The target is mitochondrial oligoribonuclease: MTGLDIEKDQIIEMACLITDSDLNILAEGPNLIIQQPSDLLDSMSDWCKEHHGKSGLTQAVRESKTTLQQAEYEFLSFVRQHTPPGICPLAGNSVHADKKFLDKYMPQFMRHLHYRIIDVSTVKELCRRWHPEEFDLAPKKTASHRALDDIRESINELTFYRENVFKKKADEKKRKMQENGEPPKPKQEASS

The starting design is a 64-residue minibinder: MTLKEFLNEPGLKDIMKIYLKYLRRKLKEEMAALGDPREPSPEDLNRKFQRIIKAIPIVWVKVN

This is the structural model for those sequences.
Amino acid sequence: MTGLDIEKDQIIEMACLITDSDLNILAEGPNLIIQQPSDLLDSMSDWCKEHHGKSGLTQAVRESKTTLQQAEYEFLSFVRQHTPPGICPLAGNSVHADKKFLDKYMPQFMRHLHYRIIDVSTVKELCRRWHPEEFDLAPKKTASHRALDDIRESINELTFYRENVFKKKADEKKRKMQENGEPPKPKQEASS
Amino acid sequence: MTLKEFLNEPGLKDIMKIYLKYLRRKLKEEMAALGDPREPSPEDLNRKFQRIIKAIPIVWVKVN
Repeated sequence: MTGLDIEKDQIIEMACLITDSDLNILAEGPNLIIQQPSDLLDSMSDWCKEHHGKSGLTQAVRESKTTLQQAEYEFLSFVRQHTPPGICPLAGNSVHADKKFLDKYMPQFMRHLHYRIIDVSTVKELCRRWHPEEFDLAPKKTASHRALDDIRESINELTFYRENVFKKKADEKKRKMQENGEPPKPKQEASS
Repeated sequence: MTLKEFLNEPGLKDIMKIYLKYLRRKLKEEMAALGDPREPSPEDLNRKFQRIIKAIPIVWVKVN
């Protein structure tokens, strides 16, 4: 994004990927760099110019021939081919920010999705507060320049929390019940 | 909701054709991997659909 101001800022890159509910990858979607006017790119904040300059994204946007309309068509075609309409949530880290821009600039793509989100950053913040030891062991983001790799890192992060925070609690409960001679109770729905 | 009911939602007919092609392709690949060369039946397609909606897929994005 050229910044965080929904009234003036624009999408410059998007990637998409589909998993099942167990976080297995079902399909890898497009990774597109979306053309924007040079005066818009030149008017970005110093932080955005430095960040997108270091990644090479600003130059890639100047060279891109992909319009926003073409990008929405490709992402919409991808999700229509792989998911039922209207029931699948949008996921990512701090994905409420992505959703805000997609609701404005890709409304047909967003109409295909359910309105709820899965925000890995919310789970991260809860783990920071309630499970600080496990939080400190969570996978750290690399200096990746590929948007699909950023998505894979988000999936890996959520997988880590499932295995080391959610499942760890259930496994401890089973072990304590077995020590007391009781069979484990069936798992309750809490994550449905 | 059955696959048949889902595919017959008013106003969504073209979108549902695209999704049905996906289901048929994926199920045919799965059957072939198990040594079954048959074309997926309507009942096979509905079973695949029921597995999908039971374990709702997640659409992951990164926007810059």

All structures and changes in binding described here come from computer prediction, and none has been measured at the bench.

Problem: Binder I58 lies in the C-terminal strand, where it makes a backbone hydrogen bond with target T19 and rests against target I118. What happens with the polar swap I58Q?

Solution: The swap is predicted to be harmless, and the starting design remains the current lead. Q58 keeps both contacts, although binder I56 loses touch with target I87. Backbone pairing does not require a particular side chain, and glutamine's methylene groups can probably stand in for isoleucine.

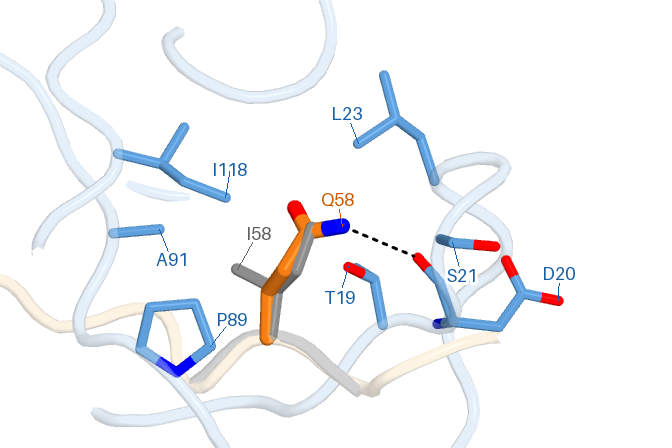
I58Q beside target T19 and I118, with the old side chain in gray, the new one in orange and target residues in blue. Here and below, any dashes link polar atoms that lie close in one sampled model; the text follows the consensus of the predictions, so the two can differ.

Problem: In the binder's second helix, Y19 lies against target H82, T83 and P84. How does Y19I, which trades the ring for a smaller branched side chain, fare?

Solution: The calculation rates this mutant about level with the current lead, which stays. I19 touches target P85 instead, and binder P57 picks up target T83. The new contacts along this target loop may offset the lost ones.

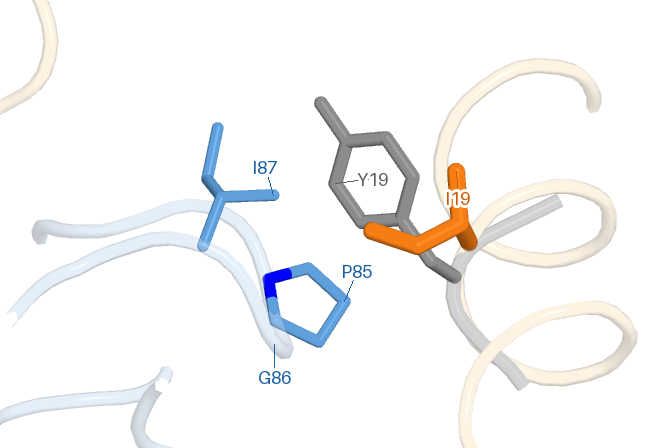
Y19I near target P85, G86 and I87, with the old binder laid onto the new pose.

Problem: W60, in the binder's strand, fills a largely hydrophobic pocket lined by target L17, T19, A91, G92, V120, I151, S154, I155 and L158. It also hydrogen-bonds to T19 and pairs with the backbone of L17. What does W60I do?

Solution: It is neither favored nor disfavored, and W60 is retained. I60 holds the backbone pairing and still reaches target T19, A91, I151 and I155, but gives up the rest of the pocket and the bond to T19. Binder V61 exchanges target F109 for C16. The contacts do not explain why so much lost packing matters so little, though the paired backbone may be enough to keep the strand seated.

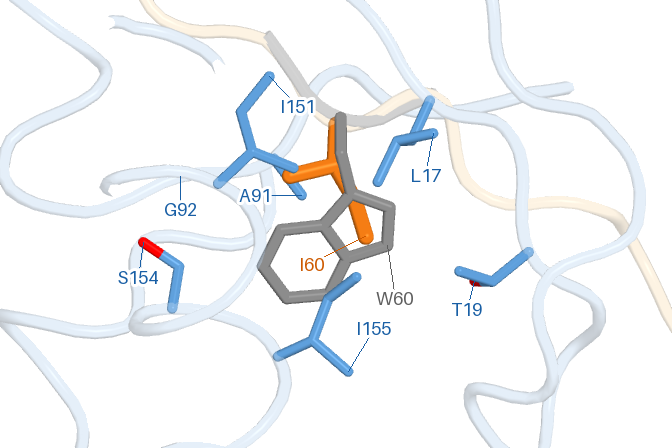
W60I among target L17, T19, A91, I151 and I155.

Problem: Binder P57 sits in the loop just before the strand and touches target C88. What follows when P57N replaces its rigid ring with an amide side chain?

Solution: The predicted effect is neutral, so the current lead stands. N57 meets target I18 and hydrogen-bonds to the backbone of target H82. Binder V59 and V61 gain target I18 and C16 respectively, while binder I56 lets go of target I87 and C88. This looks like an even trade.

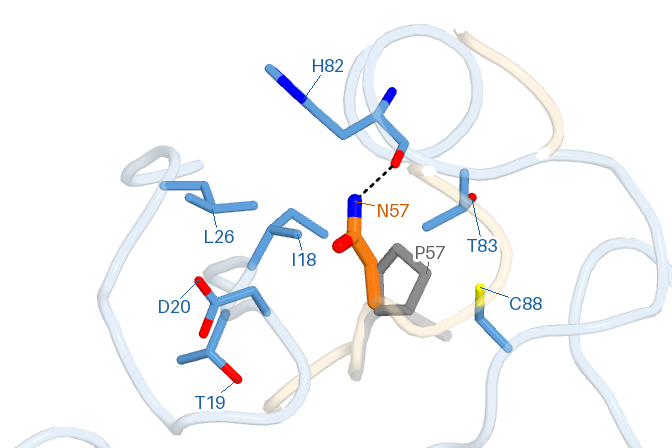
P57N with target I18, H82 and C88.

Problem: Near the end of the strand, binder V63 nestles among target M1, I11, M14, D98 and L102, with a backbone hydrogen bond to D98. Does the extra carbon of V63L matter?

Solution: The calculation has no real preference, and valine stays. L63 keeps the same partners and the hydrogen bond, and binder N64 adds packing against target E13. The site apparently accommodates either aliphatic side chain.

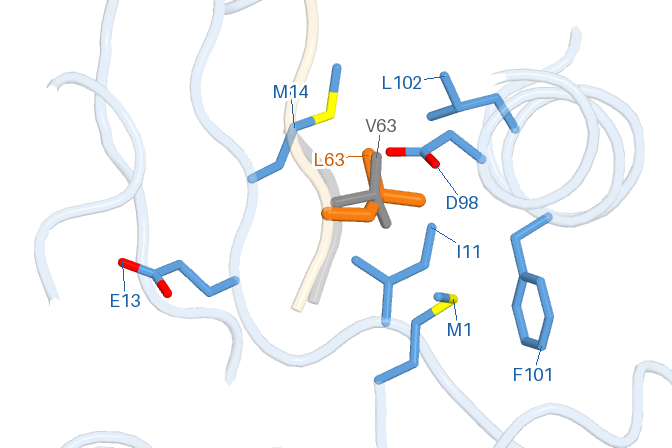
V63L surrounded by target M1, I11, M14, D98 and L102.

Problem: Binder I58 pairs with the backbone of target T19 and leans on target I118. What should we expect from the short amide of I58N?

Solution: This mutant is predicted to be harmless and is not carried forward. N58 keeps the pairing and leaves I118, forming hydrogen bonds to target T19 and the backbone of target D20. Binder L12 also reaches target G86. Polar bonds plausibly make up for the lost hydrophobic contact.

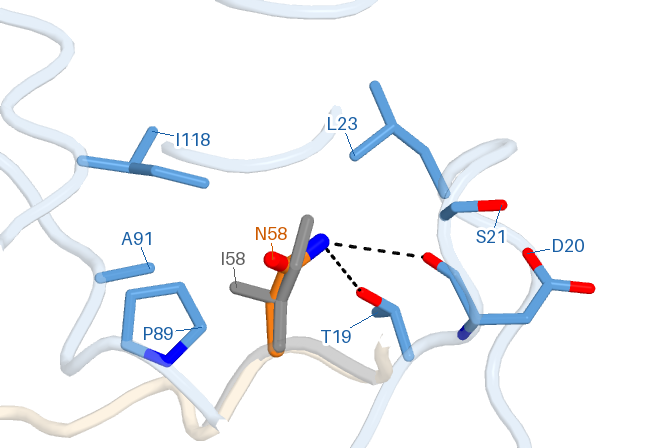
I58N next to target T19, D20 and I118.

Problem: I15, in the binder's second helix, rests against target R80. How does the design respond to the negative charge of I15E?

Solution: The swap is predicted to be helpful, and this mutant becomes the current lead. E15 forms a salt bridge with target R80 and touches target P85. Binder L12 also gains P85, while binder I56 loses target I87. The likely reason for the gain is that glutamate complements arginine's positive charge, where isoleucine offers only a nonpolar surface.

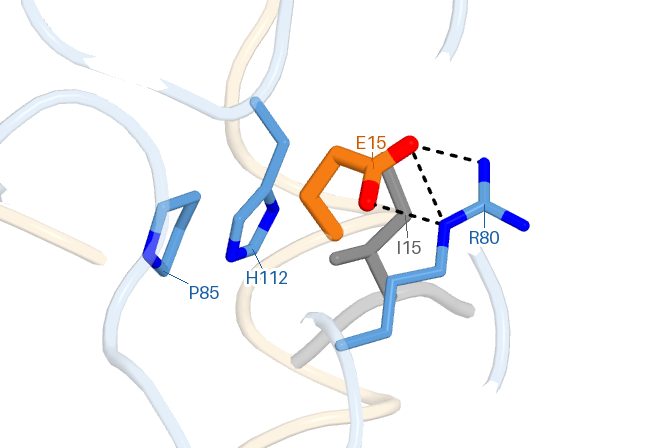
I15E with target R80, P85 and H112.

Problem: In the third helix, binder I53 contacts target I87. What comes of trimming it by one carbon with I53V?

Solution: Little changes in the prediction, and the current lead keeps I53. V53 still reaches target I87, which suggests that the extra carbon adds little to this hydrophobic contact.

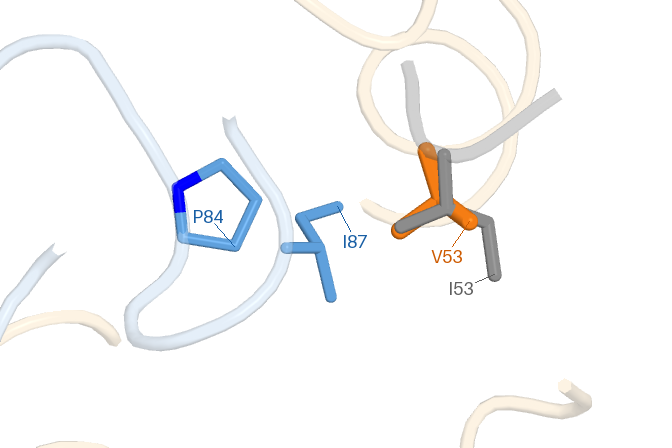
I53V near target P84 and I87.

Problem: Binder Y22, in the second helix, lies against target Q81 in the current lead. What is the effect of removing its hydroxyl with Y22F?

Solution: The calculation treats the swap as harmless, and it is not adopted. F22 touches target R80 as well as Q81, and the salt bridge from binder E15 moves from target R80 to target R111. The ring seems sufficient for packing here, and the glutamate appears able to use either arginine.

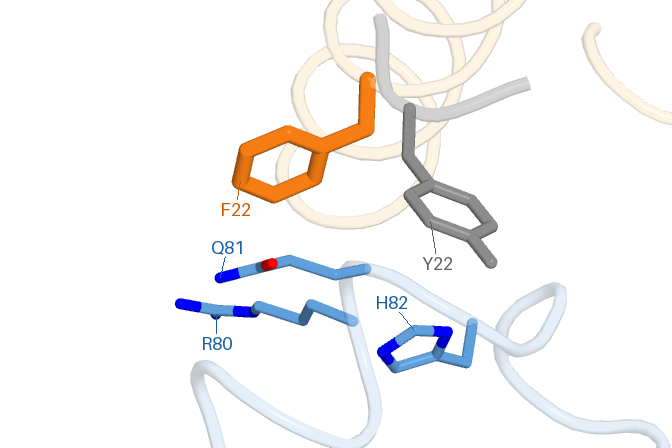
Y22F alongside target R80, Q81 and H82.

Problem: M16, also in the binder's second helix, makes a nonpolar contact with target P85. Where does M16K, with its positively charged tip, rank?

Solution: It is strongly favored by the calculation, and the current lead now carries I15E and M16K. K16 only grazes target P85, so its direct contacts do not account for the large gain. One possibility is that lysine suits a partly exposed position better than methionine and lets the helix settle differently against the target.

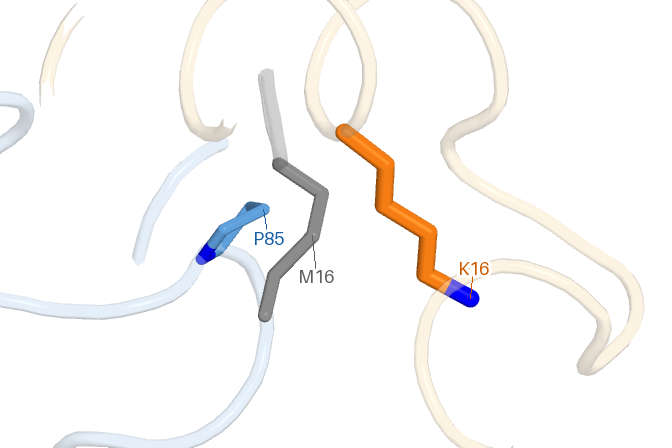
M16K beside target P85.

Problem: In this lead, binder Y19 lies along target T83, P84 and P85. Does it matter if Y19F keeps the ring and drops the hydroxyl?

Solution: The mutant comes out about even in the calculation, leaving Y19 in place. F19 covers the same target residues. The packing probably comes from the ring, a good partner for the nonpolar faces of prolines, with little help from the hydroxyl.

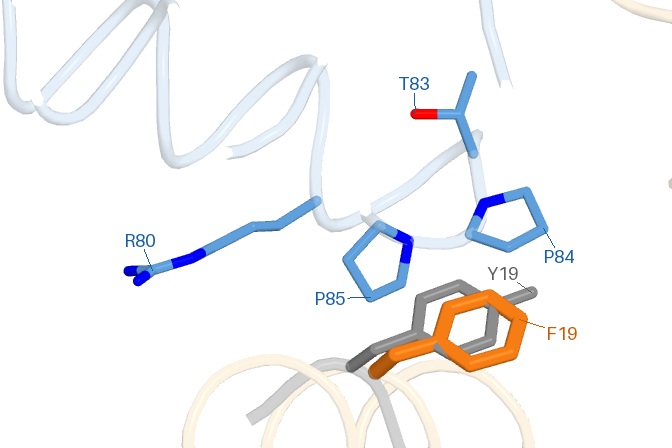
Y19F against target T83, P84 and P85.

Problem: Binder I18, in the second helix, now touches target R80. What happens when I18L shifts the branch point of the side chain?

Solution: The swap is predicted to be harmless, and the current lead is unchanged. L18 touches target R80 too. Either isomer can presumably supply a nonpolar surface for the long arginine side chain to lie on.

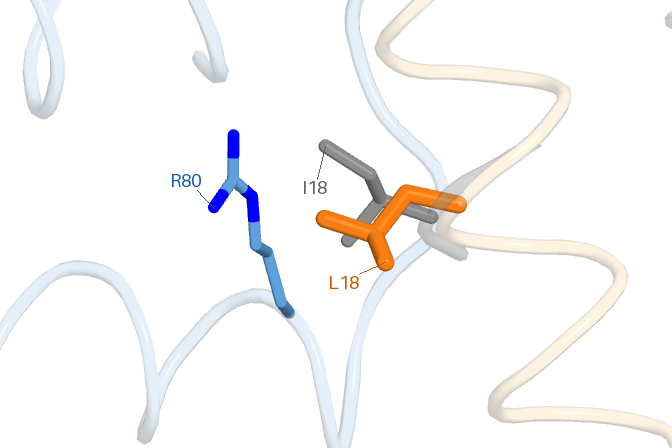
I18L next to target R80.

Problem: Binder E15 now contacts target P85 and R111 and forms its salt bridge with R111. How does the shorter, uncharged side chain of E15T compare?

Solution: The calculation strongly disfavors it, so E15 stays. T15 still touches target P85 but loses both the packing and the salt bridge with R111. Isoleucine and threonine each rank below glutamate, which suggests that this position needs a negative charge with the reach to meet an arginine. Polarity alone seems insufficient.

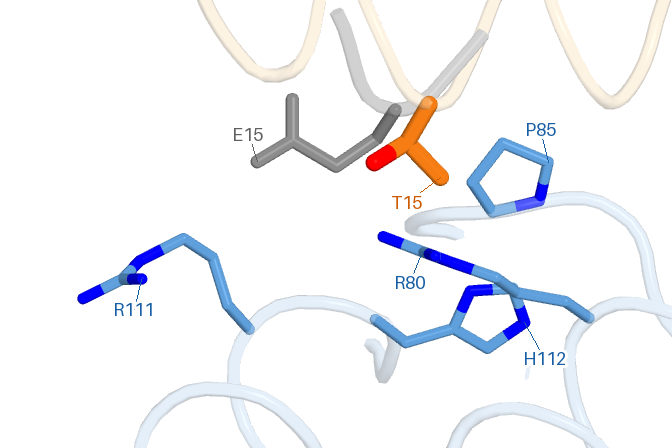
E15T with target R80, P85 and R111.

Problem: Binder I56, in the loop leading into the strand, makes only glancing contact with target D20 and S21 in the current lead. What does I56E bring?

Solution: It is predicted to be very helpful, and it joins I15E and M16K in the current lead. E56 merely brushes target T19, D20 and S21, so the contacts leave the gain unexplained. Perhaps a charged side chain is better suited than a hydrophobic one to a loop position with so little to bury it.

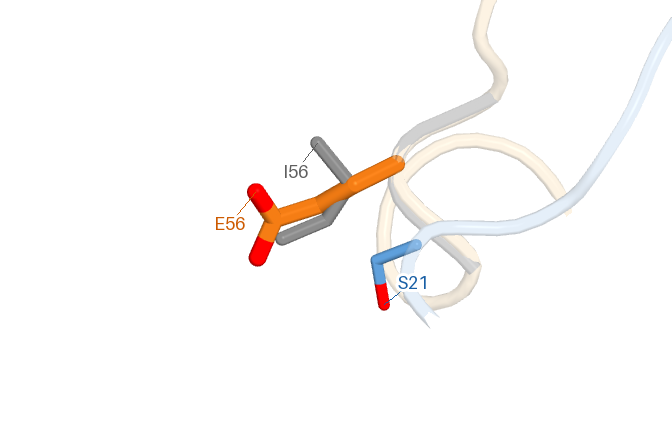
I56E near target S21.

Problem: Binder V63 still sits among target M1, I11, M14, D98 and L102. What if V63M puts a longer, more flexible side chain there?

Solution: The mutant is neither favored nor disfavored, and V63 remains. M63 keeps those partners and the backbone hydrogen bond to D98, and extends to target F101. Binder V61 gains target M14, while binder N64 gains packing with target E13 and A147 but loses its backbone bond to target I12. Since valine, leucine and methionine all fare alike, valine probably already supplies what this pocket needs.

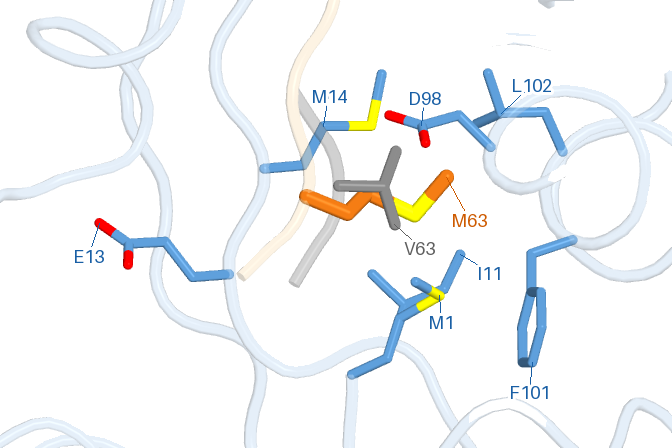
V63M among target M1, I11, M14, F101 and L102.

Problem: In the strand, binder K62 pairs with the backbone of target A15 and lies against target A147, D150 and I151. What is the result of shortening it and removing its charge with K62N?

Solution: The prediction is that the swap is harmless, and the current lead keeps its lysine. N62 holds the backbone pairing and the contacts with A147 and I151 but no longer reaches D150. Binder N64 adds packing against target E13. Lysine's charge seems to contribute little, even with an aspartate close by.

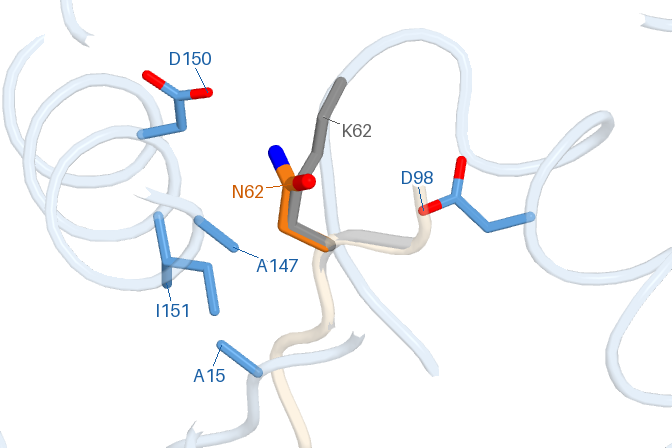
K62N with target A15, A147, D150 and I151.

Problem: Binder Y22 now hydrogen-bonds to target S77 and rests on target S77, R80 and Q81. How does Y22E, which replaces the ring with an acid, turn out?

Solution: It is predicted to be neutral, and Y22 is kept. E22 loses the bond to S77 and only skims R80 and Q81, forming no salt bridge. The tyrosine's contacts appear dispensable, and placing an acid near an arginine does not guarantee that the two pair up.

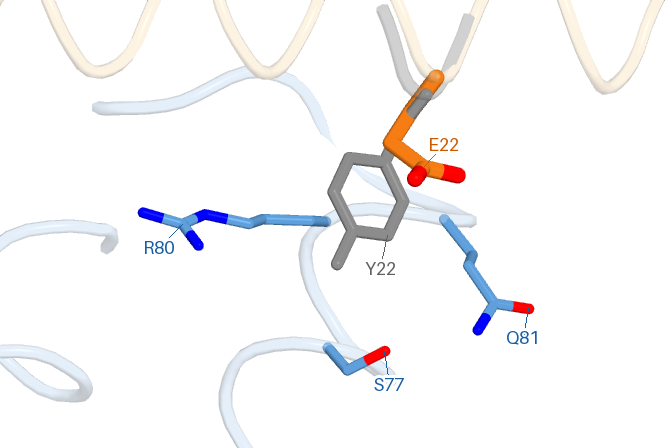
Y22E beside target S77, R80 and Q81.

The best design overall carries I15E, M16K and I56E, ranks far above the start and has a confidently predicted interface: MTLKEFLNEPGLKDEKKIYLKYLRRKLKEEMAALGDPREPSPEDLNRKFQRIIKAEPIVWVKVN

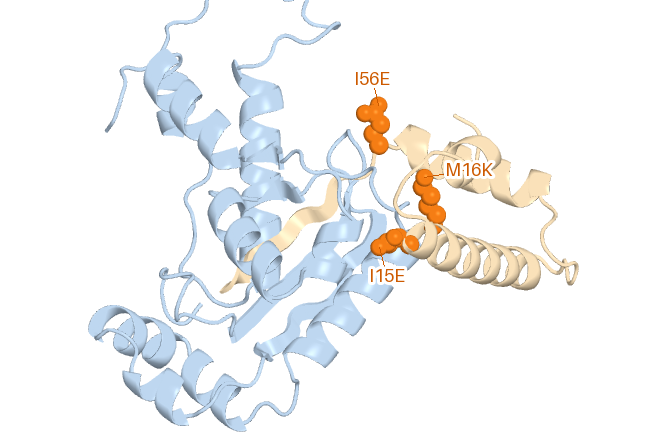
The whole final complex, with the target in pale blue, the binder in pale orange and the side chains of E15, K16 and E56 as orange spheres.

What, then, does this target want from a binder? The predictions favor designs in which binder residues 58 to 64 form a strand that pairs with the target's backbone, from T19 back to I12 on one side and at P89 and A91 on the other. Binder V59, W60, V61 and V63 supply hydrophobic side chains along it. Every swap tried in this strand keeps its own backbone bonding and is tolerated, including a smaller hydrophobe at 60, larger ones at 63 and amides at 58 and 62. Binder V59, V61 and N64 are never varied, so their preferences remain open.

The second contact area is the target's T83 to P85 loop and the nearby R80 and R111. Here the predictions favor glutamate at binder position 15, within reach of an arginine, while binder F6, Y19, F49 and I52 provide nonpolar cover for the target's prolines. They also strongly favor lysine at binder position 16 and glutamate at 56, although neither makes much direct contact. The choices to avoid are an uncharged residue such as threonine or isoleucine at 15, and a return to hydrophobic methionine at 16 or isoleucine at 56.